The target is protein PET54 from Saccharomyces cerevisiae.

Target sequence: MKASSKAIKLVLDHLKSTGRVLGSVESGNSATISEKTASVNKQQQLQEKKPSVLQYRSYNPYLVKEDFLSILPENLYKKRGQFTNELDFQLMKVRDPKYFQFKDQYYLFFNDYNSLTEYIKLTKHSRINKIRVKMTPLAQPLPTLLTKLQRYSKNLYNAFRSSEQYFEGLNEKVDVSGEFTTNQLRSILDSVEEIENKSVLVWNIPTKLRSHDILNYFWFYNIRSSFKIYWDDEMKRNLRFISFENSHDAYRFKRNYHGLLAKELLTLSEKGDAADYSLEMDDSKILIEHLSE

Starting minibinder sequence: SDEVRRLLEQARFLLYFAQWLIRNAEELADQGDYEEAIRLFNEALEILEKALDLLDQARKKAEELGDPSLAEKIRDEMKSARERLFLAAERIQRAAQKLKEQGDLEKAEELLRKAEELLE

Predicted starting complex, target first:
């Protein structure tokens, strides 16, 4: 059973319980007392909008859902592939919206706040990799969290489509600060997961290889988009985003090329003599991160 | 200011790269390739040192511009980066111990020496 539709619903239920937000078309009216009353209600609504999300800070980027299930009491942990409805959560690795880099934290999205509280109680003395677990309810108001998720989702979607859309979209305002429906939030989370499954970040592909060279050499992989997100001339390092038409190709691209010397890629691609580039490049390796891993 | 923003962007890029080097070095060490793991750990420490220097420059410029809130945020990033540097040095010590078990004592001691210099 796929996790999280209850967690998404609970986030939206918190939104509904706090009432309407700014951006609604007002029927109008206004008296000074009305304005004060609306302001107080809005403040109370914001204070009541606690998301059912736990934050876990960790430098380890390889944690998976099983790591967070394995610290539960053994009778709950042993239900592989199935979760009890009470402790079902969706795990999200938190990434920077510009470079898609891991931000040393994870979000656990729960079905309701009682489930979140129960998870904290059950794991308060637990350790992951010998580090004491400190799970903290996310302090951000729910609207702030949803805006951040939408910013990330939009940037990722734009990068998946093309470099032009990515760079044009970086500084655009997030166009929604209104209410999310259950379907919209679920769609955002599902779209993020689908795109991350088909995307990799690649360090140190030689700069001589332009996007069309990448597409030509790696024609076996059904690459959809490939472009440099960042380049540092002083350090001679770059970061490239590559998206694929399917997740299988993203996985096998990493499997086949992770750790390859950058100069060997130039030789394999027939774009240059390795000797011609040995002066520019020390023994740099191509390092690949799959976004869903 | 443009200069503070540029310094911060460059420092954060280096921090992400150093963290990725550390993760790949740990995978290599898990596979038993301790020589290559130690090489990547050493590169990560050098990059962390450069990133911390850039953060310190950005902090100083934020203070010159009269933005103490930004300077405090940068100081927090520097503290986090120093914690990563300490953890990386511990991982080097573990990898060097494993390399000693393989009999490559000279390489292990060289990498420990470099890690100690960077932690100063």
């Amino acid at each position: 059973m796929k996790a999280s539709s209850k967690a998404i619903k609970l986030v939206l239920d918190h939104l509904k319980s706090t009432g309407r937000v700014l951006g609604s078309v007002e029927s109008g009216n206004s008296a000074t007392i009305s304005e004060k009353t609306a302001s107080v209600n809005k403040q109370q609504q914001l204070q009541e909008k606690k998301p059912s999300v736990l934050q876990y800070r960790s430098y380890n980027p390889y944690l998976v859902k099983e790591d967070f299930l394995s610290i539960l009491p053994e009778n709950l942990y042993k239900k592989r592939g199935q979760f009890t409805n009470e402790l079902d959560f969706q795990l999200m690795k938190v990434r920077d919206p510009k470079y898609f880099q891991f931000k040393d934290q994870y979000y656990l999205f729960f079905n309701d706040y009682n489930s979140l509280t129960e998870y904290i109680k059950l794991t308060k003395h637990s350790r992951i990799n010998k580090i004491r677990v400190k799970m903290t309810p996310l302090a951000q108001p729910l609207p702030t969290l949803l805006t951040k998720l939408q910013r990330y989702s939009k940037n990722l979607y734009n990068a998946f489509r093309s470099s032009e859309q990515y760079f044009e979209g970086l500084n655009e305002k997030v166009d929604v600060s209104g209410e999310f429906t259950t379907n919209q939030l679920r769609s955002i989370l599902d779209s993020v997961e689908e795109i991350e499954n088909k995307s990799v970040l690649v360090w140190n592909i030689p700069t001589k290889l332009r996007s069309h060279d990448i597409l030509n050499y790696f024609w076996f992989y059904n690459i959809r988009s490939s472009f440099k997100i960042y380049w540092d001339d002083e350090m001679k390092r770059n970061l490239r985003f590559i998206s694929f038409e399917n997740s299988h190709d993203a996985y096998r691209f990493k499997r086949n090329y992770h750790g390859l010397l950058a100069k060997e890629l130039l030789t394999l691609s027939e774009k240059g003599d390795a000797a011609d580039y040995s002066l520019e490049m020390d023994d740099s390796k191509i390092l690949i991160e799959h976004l869903s891993e | 200011s443009d200069e503070v923003r540029r310094l911060l962007e460059q420092a954060r890029f280096l921090l992400y790269f150093a963290q990725w080097l550390i993760r790949n070095a740990e995978e290599l060490a898990d596979q038993g390739d301790y020589e290559e793991a130690i090489r990547l750990f050493n590169e990560a420490l050098e990059i962390l040192e450069k990133a911390l220097d850039l953060l310190d420059q950005a902090r100083k410029k934020a203070e010159e511009l009269g933005d103490p809130s930004l300077a405090e945020k940068i100081r927090d990033e520097m503290k986090s980066a120093r914690e990563r540097l300490f953890l990386a040095a511990e991982r080097i010590q573990r990898a060097a111990q494993k390399l000693k078990e393989q009999g490559d004592l000279e390489k292990a001691e060289e990498l420990l020496r470099k890690a100690e210099e960077l932690l100063e």

All structures and binding effects described here are computed and would need to be confirmed by experiment.

## Variant 1: positions 24 and 27

Binder helix 1 takes two mutations, asparagine 24 to leucine and glutamate 27 to tyrosine. The starting design, the first incumbent, has no reliable pose from which to read contacts. Relative to it, the pair is likely detrimental to binding. The variant cannot be placed reliably either, leaving the cause unclear.

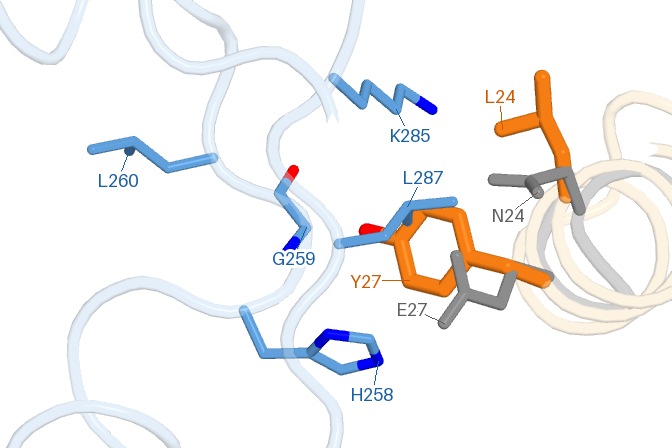
Asparagine 24 to leucine and glutamate 27 to tyrosine (old side chains gray, overlaid on the new pose; new ones orange), near target His258, Lys285 and Leu287 (blue). Each close-up shows one of several predicted models, with close polar atoms joined by dashes; the description keeps to bonds found in a majority of the models.

## Variant 2: position 10

Glutamine 10 to phenylalanine alters another helix 1 residue with unknown contacts. We would expect weaker binding than the incumbent's. The pose remains too uncertain to explain why.

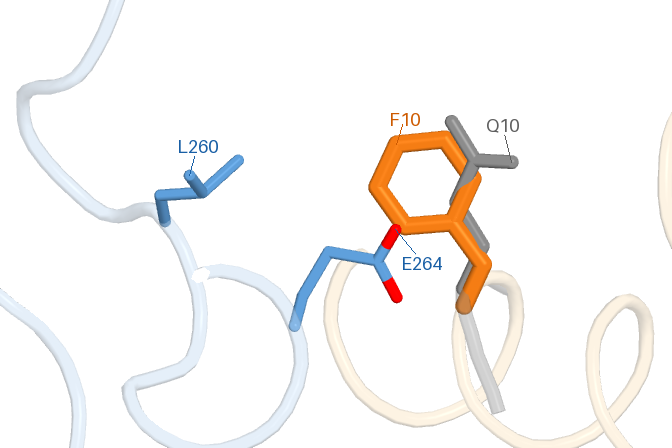
Glutamine 10 to phenylalanine, overlaid in the new pose, with target Leu260 and Glu264.

## Variant 3: positions 24 and 80

Asparagine 24 to phenylalanine is combined with serine 80 to glutamate in helix 3, neither original residue having assignable contacts. The pair is predicted to be highly beneficial and is carried forward. A pose now emerges, with binder Phe24 against target His258, Gly259, Lys285 and Leu287, while binder Glu80 finds no lasting partner. The ring plausibly anchors helix 1, although the two mutations are not tested separately.

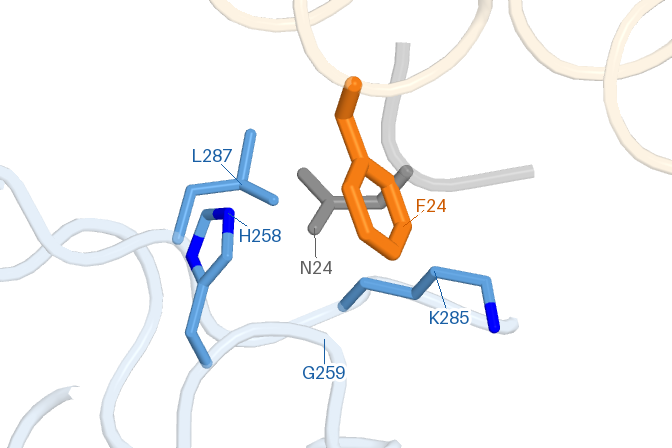
Asparagine 24 to phenylalanine, with target His258, Gly259, Lys285 and Leu287.

## Variant 4: positions 20 and 120

Tryptophan 20 to aspartate removes a helix 1 ring that rests on and hydrogen-bonds to target Glu289. It comes with glutamate 120 to aspartate, at a terminus without stable target contact. The pair is predicted, with some doubt, to be detrimental and is dropped. In a shifted pose, binder Asp20 contacts target Trp203 and Leu287 but lies near the similarly charged Glu289, and salt bridges to target Lys285 and Arg237 disappear. Repulsion and loss of the ring may both contribute.

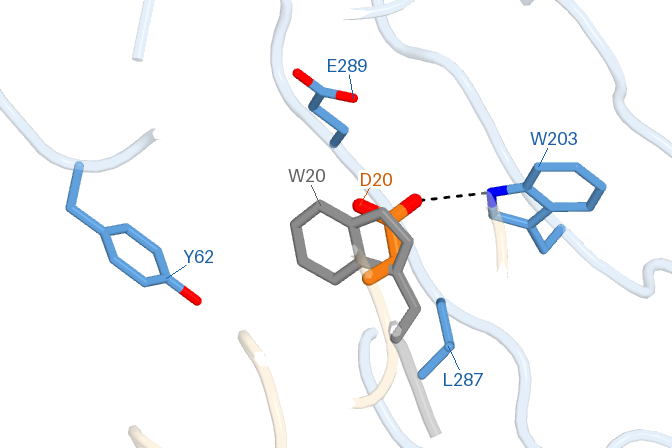
Tryptophan 20 to aspartate, with target Tyr62, Trp203, Leu287 and Glu289.

## Variant 5: position 47

Isoleucine 47 to tryptophan enlarges a helix 2 residue that only grazes target Met235 and Arg237. We would expect binding on par with the incumbent's, so isoleucine stays. Although the pose shifts, tryptophan meets the same residues just as lightly, suggesting that extra bulk buries little here.

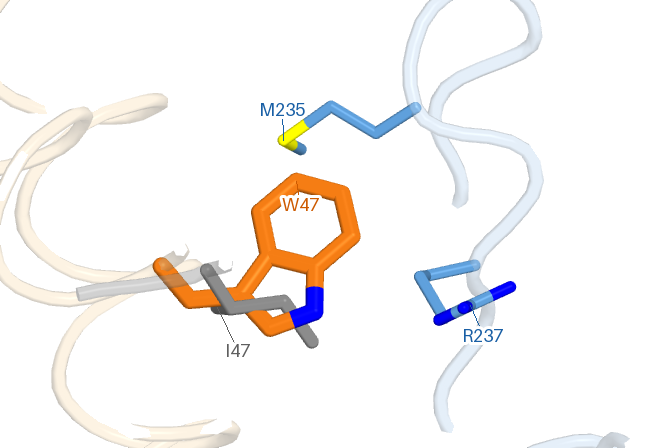
Isoleucine 47 to tryptophan, with target Met235 and Arg237.

## Variant 6: positions 17 and 86

Phenylalanine 17 to tyrosine changes a helix 1 ring lying against target Trp203, Asn204, Arg237 and Leu287. Phenylalanine 86 to glutamate removes a helix 3 ring that brushes target Val11 and Leu15. Together they are predicted to benefit binding, and both join the incumbent.

Binder Tyr17 loses target Leu287 but keeps the other three partners and adds hydrogen bonds to Asn204 and Arg237. Binder Glu86 has no persistent contact. A hydroxyl that satisfies polar neighbors is a plausible explanation, but the credit cannot be divided between the mutations.

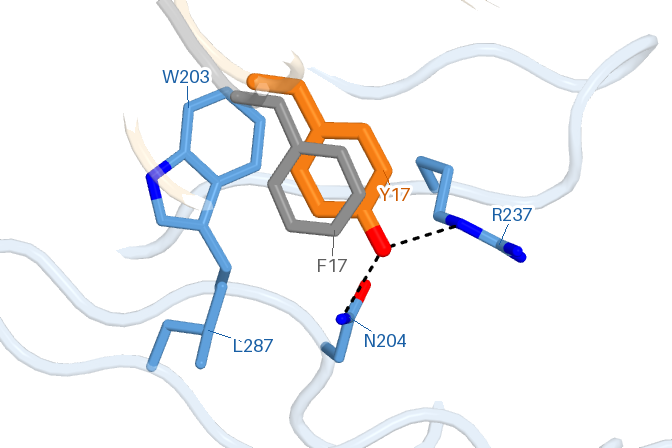
Phenylalanine 17 to tyrosine, with target Trp203, Asn204, Arg237 and Leu287.

## Variant 7: position 10

Glutamine 10 to tyrosine replaces an amide that now hydrogen-bonds to target Asp232 and Glu234. Relative to the incumbent, it is likely neutral for binding and is not kept. The tyrosine lies against target Glu234 and Met235 and hydrogen-bonds to the Glu234 backbone. Binder Arg6 takes over from Lys50 in a salt bridge to that glutamate, so gains and losses may cancel.

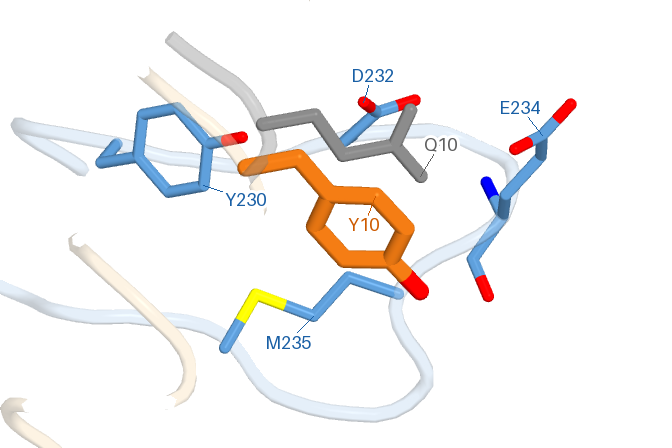
Glutamine 10 to tyrosine, with target Tyr230, Asp232, Glu234 and Met235.

## Variant 8: position 21

Leucine 21 to aspartate alters a helix 1 residue in marginal contact with target Leu287. We would expect far weaker binding than the incumbent's, and leucine is retained. The binder can no longer be placed with confidence. So light a contact hardly explains this, but aspartate is costly to bury and forms helices poorly, and may disturb the binder itself.

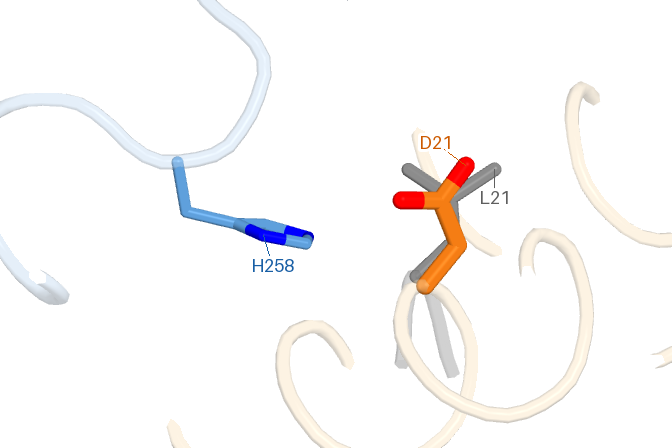
Leucine 21 to aspartate, overlaid in the new pose, with target His258.

## Variant 9: position 10

Glutamine 10 to histidine again replaces the amide bonded to target Asp232 and Glu234. Applied to this binder, it is predicted to be neutral, and the incumbent stands. Histidine preserves the packing and hydrogen bond at target Asp232 but not the bond to Glu234. Being polar and mostly uncharged, it probably offers these acids little more than glutamine does.

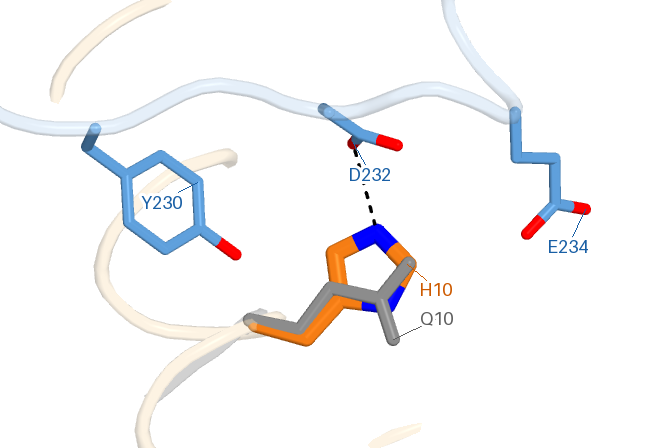
Glutamine 10 to histidine, overlaid in the new pose, with target Tyr230, Asp232 and Glu234.

## Variant 10: position 43

Glutamate 43 to threonine replaces the helix 2 residue that forms a salt bridge with target Arg237. It is likely detrimental, though the prediction is uncertain, and is set aside. Threonine makes no stable contact, and the shifted pose also costs binder Gln10 and Lys50 their bonds to target Glu234. A short, neutral side chain presumably cannot replace the charge pair.

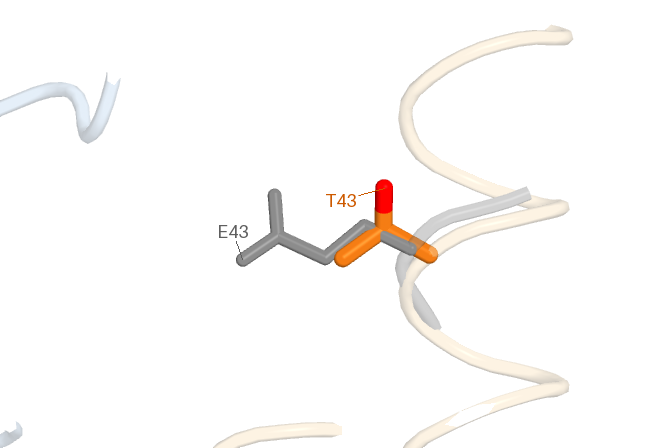
Glutamate 43 to threonine, overlaid in the new pose, with no target residue near enough to draw.

## Variant 11: position 19

Glutamine 19 to histidine affects a helix 1 residue that just reaches target Asp104. We would expect binding similar to the incumbent's, and glutamine stays. Histidine makes equally faint contact, suggesting a peripheral position.

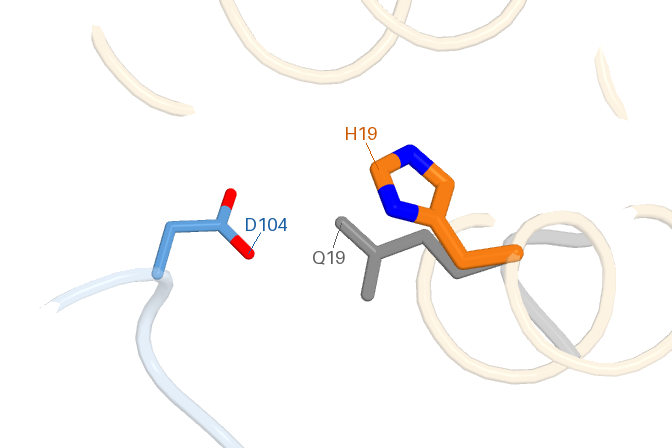
Glutamine 19 to histidine, with target Asp104.

## Variant 12: position 10

Glutamine 10 to arginine puts a positive charge where the amide bonds to target Asp232 and Glu234. The mutation is predicted to be beneficial, and this variant becomes the incumbent. Arginine still lies against target Asp232 and forms salt bridges with both acids. Charge complementarity probably supplies what tyrosine and histidine do not in the same background.

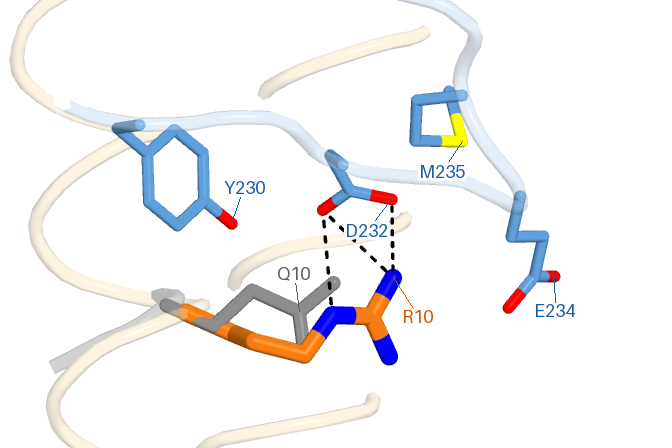
Glutamine 10 to arginine, overlaid in the new pose, with target Tyr230, Asp232, Glu234 and Met235.

## Variant 13: position 24

Phenylalanine 24 to glutamine removes the ring seated against target His258, Gly259, Lys285 and Leu287. Relative to the incumbent, it is likely slightly detrimental and is not adopted. Glutamine retains only target His258 and Leu287, adding a hydrogen bond to the former, and binder Phe13 and Tyr16 lose some contacts as the pose moves. The ring seems to cover this patch better, with glutamine a partial substitute.

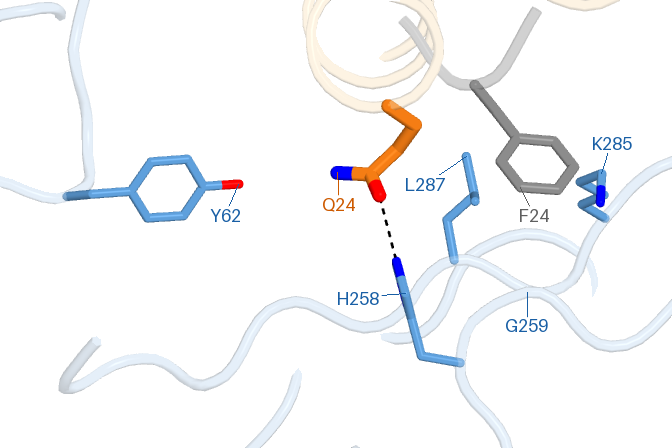
Phenylalanine 24 to glutamine, with target His258, Gly259, Lys285 and Leu287.

## Variant 14: position 84

Arginine 84 to histidine changes a helix 3 residue that rests on target Tyr59 and forms a salt bridge with target Asp104. We would expect binding to match the incumbent's, so arginine remains. Histidine keeps the packing without the salt bridge, which suggests that this charge pair adds little.

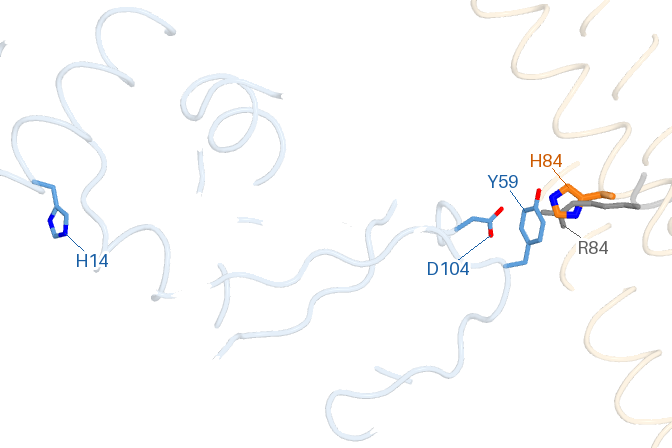
Arginine 84 to histidine, with target His14, Tyr59 and Asp104.

## Final design

Variant 12 is the best overall, with much stronger predicted binding than the start and a moderately confident interface. It carries glutamine 10 to arginine, phenylalanine 17 to tyrosine, asparagine 24 to phenylalanine, serine 80 to glutamate and phenylalanine 86 to glutamate.

Final sequence: SDEVRRLLERARFLLYYAQWLIRFAEELADQGDYEEAIRLFNEALEILEKALDLLDQARKKAEELGDPSLAEKIRDEMKEARERLELAAERIQRAAQKLKEQGDLEKAEELLRKAEELLE

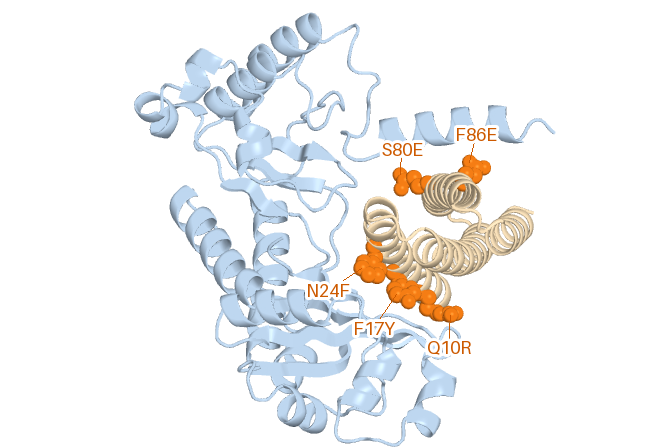
The final complex, with the target pale blue, the binder pale orange and the mutated side chains as orange spheres.

The predictions favor an aromatic face on binder helix 1. Phe13 and Tyr17 meet the target strands around Trp203, with the tyrosine hydrogen-bonded to target Asn204 and Arg237. Binder Tyr16 and Trp20 hydrogen-bond to target Glu289, and binder Phe24 covers the patch at target His258 and Leu287.

Around this face they favor complementary charges, most clearly arginine at binder position 10 for target Asp232 and Glu234, and probably glutamate at 43 for target Arg237. Binder Glu9, Glu36 and Lys50 pair with target Lys98, Lys285 and Glu234 respectively, though like binder Phe13 and Tyr16 they are never varied.

The mutations tried at binder positions 19, 47 and 84 make little predicted difference. The changes to avoid are aspartate in place of Leu21 above all, probably aspartate at 20 or loss of the acid at 43, and, more mildly, glutamine in place of the ring at 24.